A tyrosine on a loop of the L-dopachrome isomerase from Desulfatibacillum sat at the border of the site studied here, between a hydrophobic patch and a polar stretch of helix and loop. The binder was an antibody Fv with a heavy chain (HC) and a light chain (LC). All structures were computed, and every effect described is a prediction of interface quality, not a measurement.

Target sequence: MPLIKIETNQAISEPARQGVMEKASAFVANLFGKTEQYVMVTLEPGKDMMFGATTGPTAQVTIKKIGLDAEKCSEYAKAVCDFLQQELDVPPDRVFAAFEDVNPKQLGWNGKTFG

Starting Fv: VH: DVQLQESGPSLVKPSQTLSLTCSVTGDPISIELWSWIRKFPGNRLEYMGFVDPIDDTFYNPSLKSRISITRDTSKNQYYLDLNSVTTEDTATYYCANDGLQYWGQGTLVTVSA VL: DIVLTQSPATLSVTPGNSVSLSCRASQSIKFRLHWYQQKSHESPRLLIKYADILNSGIPSRFSGSGSGTDFTLSINSVETEDFGMYFCQQSQSINLTFGGGTKLEIK

Modelled complex:
């Protein structure tokens, strides 16, 4: 049940956006050893963003997951940076990656919660 | 790491129900999808379906109303029931986790009079 | 259903040589193609995910490539432990399907 939101100032042409979302879905599925069945991707390109008082390429990534292991987040952050550099040309030192462990009683799908 | 183990009868008569259990250790089954796959003589693999965290299922259309996949989170087990079997259901049956990364050992089930 | 056709059905190779195995899909599966190895009396072992991502613990002599309908598994410098069956599998559809397999055997 991973949710990934990608906010970036990088432009992504309209024809390329679906391809980026599909790669992000597979990236998250692979990162956590899951199928894509319950992966949600939100992609927000072309945002007005500043990091370190400059407007060069930057991104913020939020990943929410039930049972997210805080001890592995350093590893996950490295993987997120690699993905963003490869797919969006954002340097790792201009990325924030935030990870949220989600209580299954507080995540709903199909009119029910997972807990 | 996740470990899976199939159990159940190795011989089933035609027209009966084939019932198998998958016991899972290492992770709770309550928050993931859990699958059954079978391998026929001659090395053909067939995906059978999954059960999800709210007991919804997907079943291979070729198995339609014959298949049921259920789970018992208190025992950390999930189950395959295949009704009205024929000799063509003779296969090695595997359980597998979400993403088919971890598989059980497989159990050969022979359907024979 | 998405049909995966593997070729060749059998591939004989001398250890130390390199091989390529083919998987062709009946329709585009983009990059959602996975590779498994299965040795006699063992369960399938996931080698490659999403066409070209090496699964954890798999030797680097294995690699994958391709997109759309045509995919290749490559084994550089085959070792004796590599002999067995190889299957491709797609996840573009919820109804997952497998290829018919390629048997890799000693020449």
């Amino acid at each position: 049940m991973p949710l990934i939101k990608i906010e970036t100032n990088q432009a992504i042409s309209e024809p390329a956006r679906q391809g980026v979302m599909e790669k992000a879905s597979a990236f998250v599925a692979n990162l956590f050893g899951k199928t894509e069945q319950y992966v949600m991707v939100t992609l927000e390109p072309g945002k007005d963003m500043m990091f370190g008082a400059t407007t060069g390429p930057t991104a913020q990534v939020t990943i929410k997951k039930i049972g997210l292991d805080a001890e592995k987040c350093s590893e996950y952050a490295k993987a997120v940076c690699d993905f963003l550099q490869q797919e969006l040309d954002v340097p790792p030192d201009r990325v924030f990656a935030a990870f949220e462990d989600v209580n299954p009683k507080q995540l709903g799908w199909n009119g029910k919660t997972f807990g | 790491d996740v470990q899976l183990q199939e159990s159940g009868p190795s011989l089933v008569k035609p027209s009966q129900t084939l019932s198998l259990t998958c016991s899972v250790t290492g992770d709770p089954i309550s928050i993931e999808l859990w699958s059954w796959i079978r391998k026929f003589p001659g090395n053909r693999l067939e995906y059978m379906g999954f059960v999800d965290p709210i007991d919804d299922t997907f079943y291979n259309p070729s198995l339609k109303s014959r298949i049921s996949i259920t789970r018992d989170t208190s025992k950390n087990q999930y189950y395959l029931d295949l009704n009205s079997v024929t000799t063509e259901d003779t296969a090695t049956y595997y359980c597998a986790n979400d993403g088919l990364q971890y598989w059980g050992q497989g159990t050969l089930v022979t359907v024979s009079a | 259903d998405i049909v995966l056709t593997q070729s060749p059905a059998t591939l004989s190779v001398t250890p130390g040589n390199s091989v390529s195995l083919s998987c062709r899909a009946s329709q585009s599966i983009k990059f959602r193609l996975h590779w498994y190895q299965q040795k006699s009396h063992e369960s399938p072992r996931l080698l490659i995910k999403y066409a070209d991502i090496l699964n954890s613990g798999i030797p680097s002599r294995f690699s994958g490539s391709g997109s759309g309908t045509d995919f290749t598994l490559s084994i550089n410098s085959v070792e004796t432990e590599d002999f067995g069956m190889y299957f491709c599998q797609q996840s573009q559809s919820i109804n997952l399907t497998f290829g018919g397999g390629t048997k890799l055997e000693i020449k």

Numbering is sequential along each chain and follows no antibody scheme. Residues marked HC or LC belong to the binder, and unmarked ones to the target. The starting Fv was the first lead.

## Trial 1: LC 49 and 50

LC K49Y with LC Y50K made the modelled interaction much weaker. LC Lys49 had hydrogen-bonded to Asn30, while LC Tyr50 had rested on Ala26, Asn30 and Glu36 and hydrogen-bonded to Glu36. The swapped pair gave no reliable placement of the Fv, which suggested that it mattered where the ring and the charge sat.

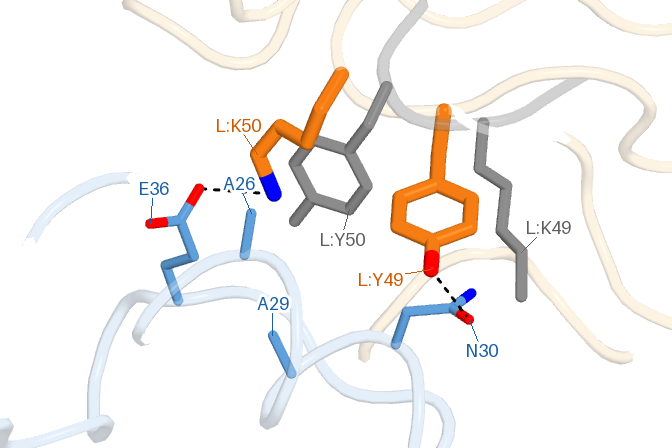
LC K49Y and Y50K near Ala26, Asn30 and Glu36, with old side chains gray, new ones orange and target residues blue. These views use one predicted model apiece and draw its polar contacts as dashes; the description keeps to bonds found in a majority of the models.

## Trial 2: HC 33 and LC 49

The modelled interaction weakened with HC L33K and LC K49T. HC Leu33 had lain against Gln37 and Tyr38, whereas lysine hydrogen-bonded to Thr35 and Gln37 and left the ring. LC Thr49 touched Asn30 without the former hydrogen bond, and LC Ile53 lost contact with that residue. The new polar contacts apparently did not repay these losses.

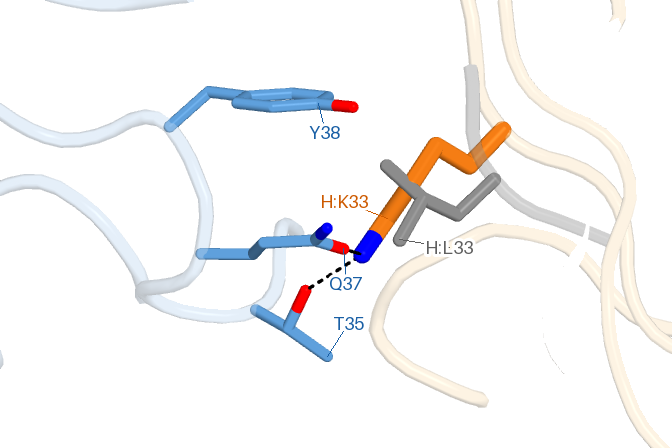
HC L33K beside Thr35, Gln37 and Tyr38.

## Trial 3: HC 52 and LC 31

Combining HC D52E and LC F31V left the modelled interaction far weaker. The longer HC Glu52 still touched Tyr38 but lacked the aspartate's hydrogen bond. LC Phe31 had covered Glu22, Lys23 and Ala26 on the helix, which valine seemed too short to reach. LC Arg32 also lost its salt bridge to Glu22.

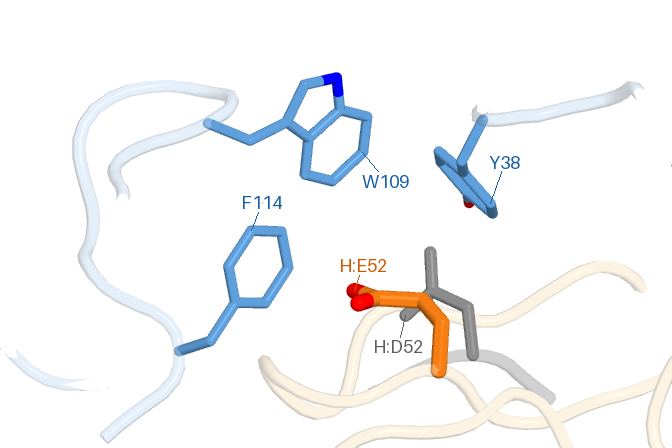
HC D52E with Tyr38, Trp109 and Phe114.

## Trial 4: LC 31 and 94

LC F31Y and LC I94L greatly weakened the modelled interaction. LC Tyr31 kept Ala26 but traded packing on Glu22 and Lys23 for hydrogen bonds to their backbone, and LC Leu94 settled closer against Gln37. Meanwhile LC Arg32 lost its Glu22 salt bridge and LC Tyr50 let go of Glu36. Accommodating the added hydroxyl may have disturbed these neighbours.

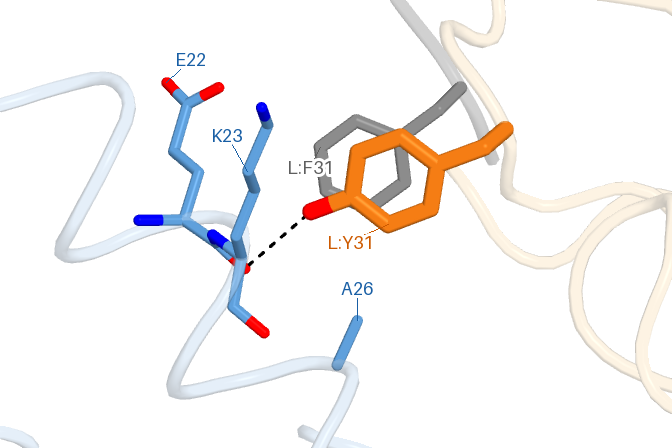
LC F31Y against Glu22, Lys23 and Ala26.

## Trial 5: HC 56 and LC 94

With HC D56I and LC I94F, the modelled interaction was essentially unchanged. HC Ile56 leaned on Trp109, which the aspartate had only brushed, and LC Phe94 stayed as marginal to Gln37 as the isoleucine. Both positions looked peripheral, and the starting Fv remained the current lead.

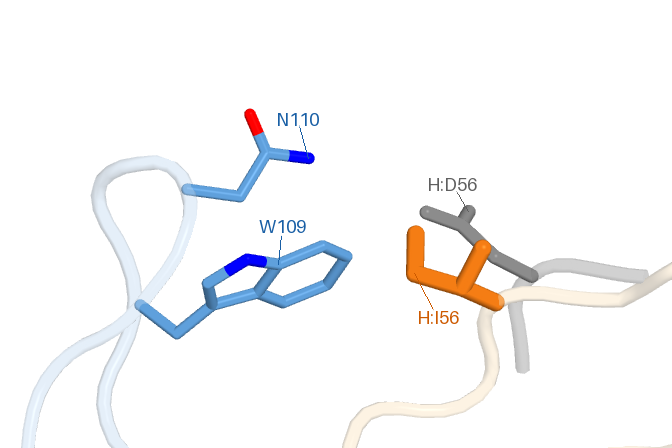
HC D56I near Trp109 and Asn110.

## Trial 6: HC 31 and 99

HC I31Y together with HC G99R strengthened the modelled interaction. The larger HC Tyr31 kept the contact with Ile66 and extended to Pro104, both nonpolar partners suited to a ring. Where glycine had hardly met the target, HC Arg99 hydrogen-bonded to Asn30 and lay over Gly33, although LC Ile53 lost Asn30. Either replacement could have supplied the gain, and both entered the current lead.

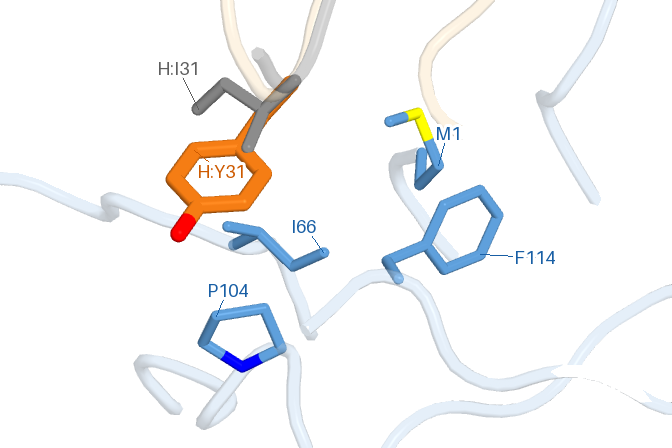
HC I31Y among Met1, Ile66, Pro104 and Phe114.

## Trial 7: HC 53 and 99

A weaker modelled interaction followed HC P53K and HC R99L. HC Pro53 had fitted against Met1 and Phe114, a nonpolar surface that lysine only grazed. HC Leu99 touched Gly33 and Lys34 but could not replace the hydrogen bond to Asn30. HC Asp56 gained a salt bridge to Lys112, but packing on Pro104 and Tyr38 diminished.

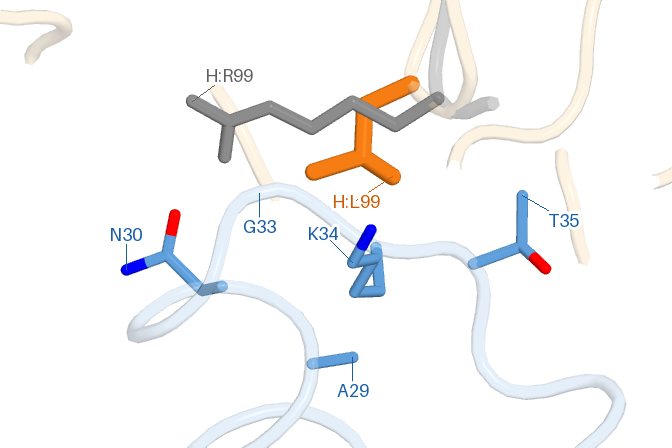
HC R99L near Asn30, Gly33 and Lys34.

## Trial 8: HC 56 and LC 50

After HC D56E and LC Y50D, the modelled interaction was much weaker. HC Glu56 exchanged a hydrogen bond to Asn110 for contact with Trp109. LC Asp50 hydrogen-bonded to Asn30, while LC Lys49 ceased to. It also gave up the ring's packing and put a negative charge near Glu36, so repulsion probably contributed.

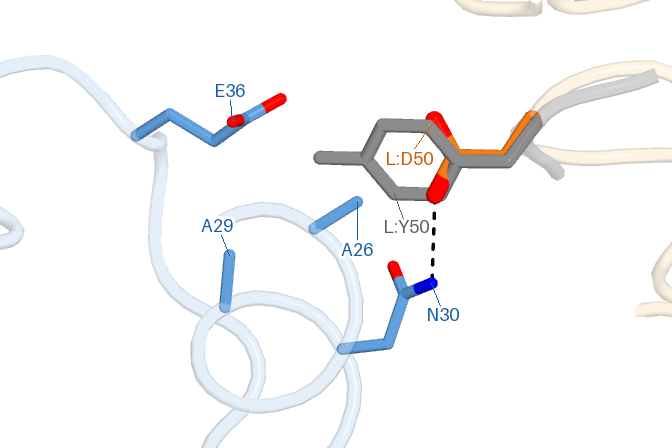
LC Y50D near Ala26, Asn30 and Glu36.

## Trial 9: HC 33 and LC 31

HC L33D paired with LC F31Y sharply weakened the modelled interaction. No dependable arrangement emerged, so there were no new contacts to interpret. Both replacements added polarity where nonpolar side chains had met the target, HC Leu33 at Gln37 and Tyr38, and LC Phe31 on the helix.

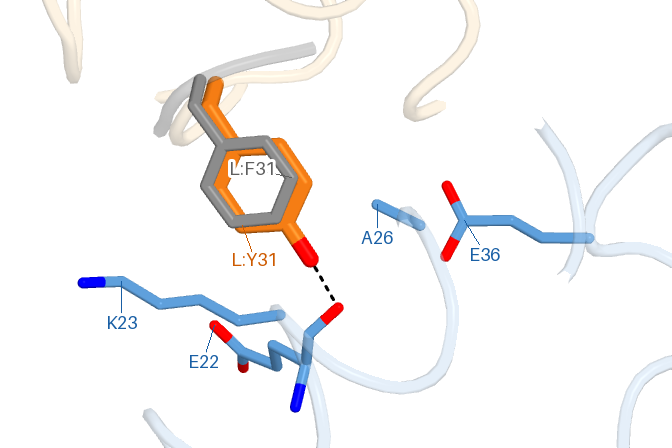
LC F31Y with Glu22, Lys23, Ala26 and Glu36.

## Trial 10: HC 32 and 99

The modelled interaction grew stronger with HC E32S and HC R99S. HC Ser32 hydrogen-bonded to Lys34 in place of the glutamate's salt bridge. HC Ser99 gave up Asn30, instead hydrogen-bonding to the Gly33 backbone and touching Lys34. HC Leu33 gained contact with Thr35, while HC Asp98 lost its hydrogen bonds there. Small polar side chains may have fitted this loop better, though the contacts alone did not explain the gain. Both serines were carried forward.

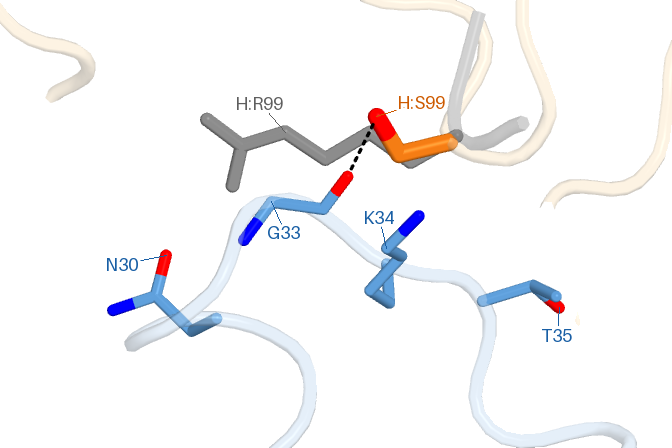
HC R99S beside Asn30, Gly33 and Lys34.

## Trial 11: HC 53 and LC 32

HC P53I and LC R32K produced a far weaker modelled interaction. HC Ile53 retained the proline's contacts with Met1 and Phe114. LC Arg32 had paired with both Glu22 and Glu36, but lysine held only Glu36, and LC Ile94 slipped off Gln37. Arginine's broad charged group plausibly spanned the two acids better, although losing the proline's rigidity may also have mattered.

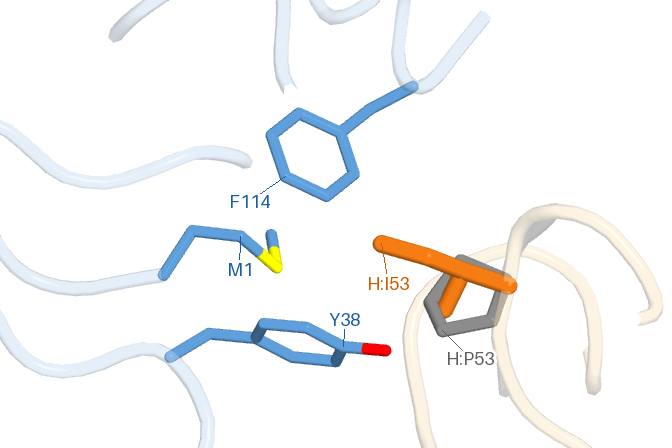
HC P53I with Met1, Tyr38 and Phe114.

## Trial 12: HC 52 and 98

Introducing HC D52F and HC D98E made the modelled interaction stronger. HC Phe52 gave up the hydrogen bond to Tyr38 but nestled against Met1, Tyr38 and Phe114, a good setting for an aromatic ring. The longer HC Glu98 kept the packing on Lys34 and Thr35, adding a salt bridge to the former and a hydrogen bond to the latter's backbone. HC Tyr31 now reached Phe114 and bonded to Lys34 through its own backbone, and HC Phe50 met Tyr38, while HC Leu33 left Thr35 and Gln37. The pair joined the current lead, with their separate contributions unresolved.

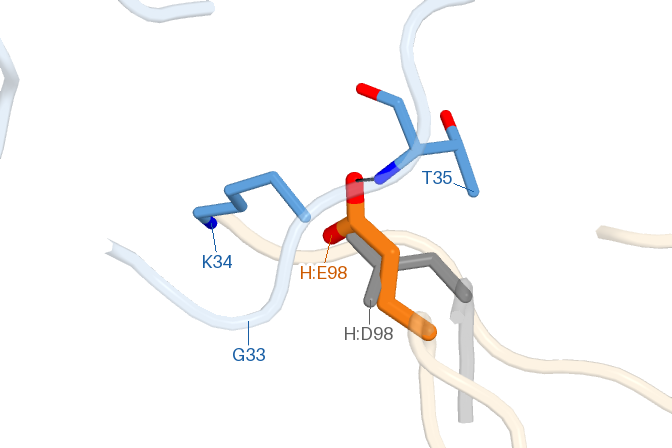
HC D98E alongside Gly33, Lys34 and Thr35.

## Trial 13: LC 50 and 94

LC Y50Q with LC I94Y weakened the modelled interaction. LC Gln50 stayed on Ala26 and hydrogen-bonded to its backbone, but lost the tyrosine's contact with Asn30. LC Tyr94 remained on Gln37 and added a hydrogen bond to Thr35, while HC Phe50 left Tyr38. The new bonds seemed a poor exchange for aromatic packing.

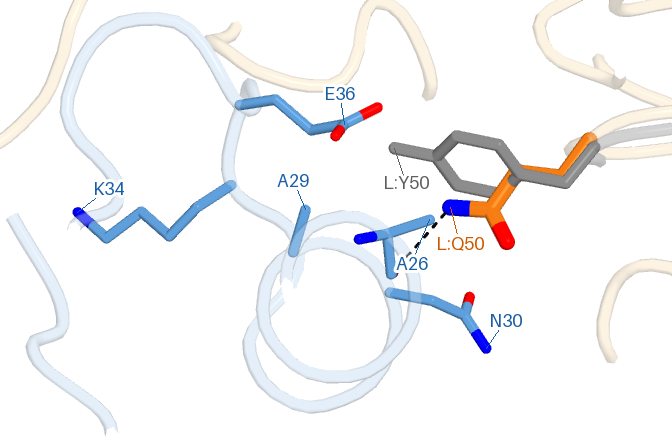
LC Y50Q near Ala26, Asn30 and Glu36.

## Trial 14: HC 99 and LC 30

The replacements HC S99W and LC K30R gave a weaker modelled interaction. HC Trp99 spread over Ala29, Asn30, Gly33 and Lys34, where serine had touched only Gly33. LC Arg30 preserved the lysine's salt bridge to Glu22, and LC Tyr50 regained a hydrogen bond to Glu36. These contacts did not account for the decline, but, as with leucine, a bulky hydrophobic group at HC 99 may have suited this polar loop poorly.

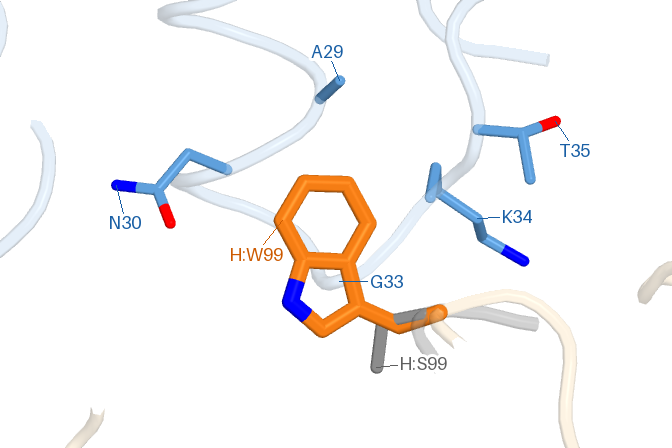
HC S99W over Ala29, Asn30, Gly33 and Lys34.

## Trial 15: HC 54 and 98

With HC I54P and HC E98P, the modelled interaction got weaker. HC Pro54 kept Trp109 but touched Lys112 instead of Phe114. Lacking both charge and reach, HC Pro98 lost the glutamate's bonds to Lys34 and Thr35, a likely cost. HC Tyr31 also lost its bond to Lys34, and HC Phe50 left Tyr38.

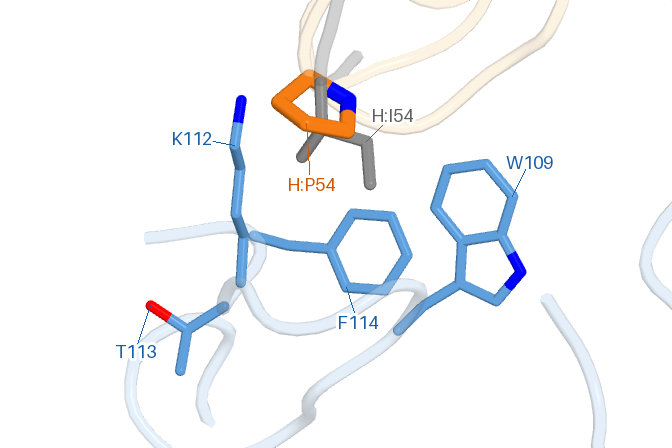
HC I54P near Trp109, Lys112 and Phe114.

## What the predictions favored

The best design came from trial 12 and carried HC I31Y, E32S, D52F, D98E and G99S with the original LC. Its interface was confidently predicted, and its modelled interaction was far stronger than at the start.

Final Fv: VH: DVQLQESGPSLVKPSQTLSLTCSVTGDPISYSLWSWIRKFPGNRLEYMGFVFPIDDTFYNPSLKSRISITRDTSKNQYYLDLNSVTTEDTATYYCANESLQYWGQGTLVTVSA VL: DIVLTQSPATLSVTPGNSVSLSCRASQSIKFRLHWYQQKSHESPRLLIKYADILNSGIPSRFSGSGSGTDFTLSINSVETEDFGMYFCQQSQSINLTFGGGTKLEIK

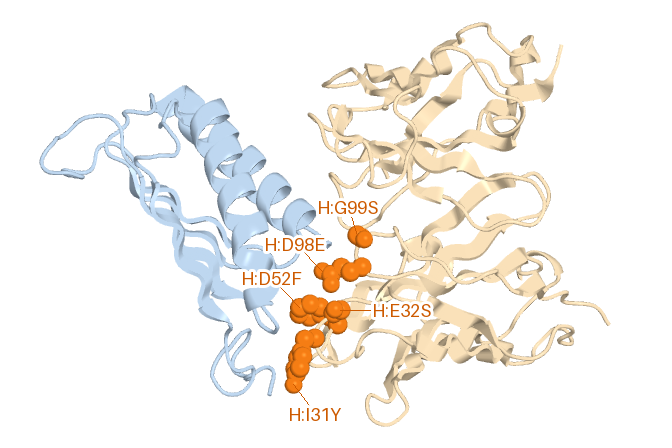
The final complex, with the target pale blue, the binder pale orange and side chains differing from the start as orange spheres.

Because replacements came in pairs, preferences at single positions remained inferences. On the patch formed by Met1, Tyr38, Ile66, Pro104, Trp109 and Phe114, the predictions favored aromatic rings at HC 31 and 52, supported by HC Leu33, Pro53 and Ile54. Along Gly33 to Thr35 they favored small polar residues at HC 32 and 99, and a glutamate at HC 98 long enough to pair with Lys34.

On the helix side, they favored keeping LC Phe31 and Tyr50 for packing, LC Lys49 for Asn30, LC Lys30 for Glu22, and LC Arg32 to span Glu22 and Glu36. They disfavored charges at HC 33 or 53, an acid near Glu36, a hydroxyl on the LC 31 ring, large hydrophobic groups at HC 99, and giving up the LC 50 ring for another hydrogen bond.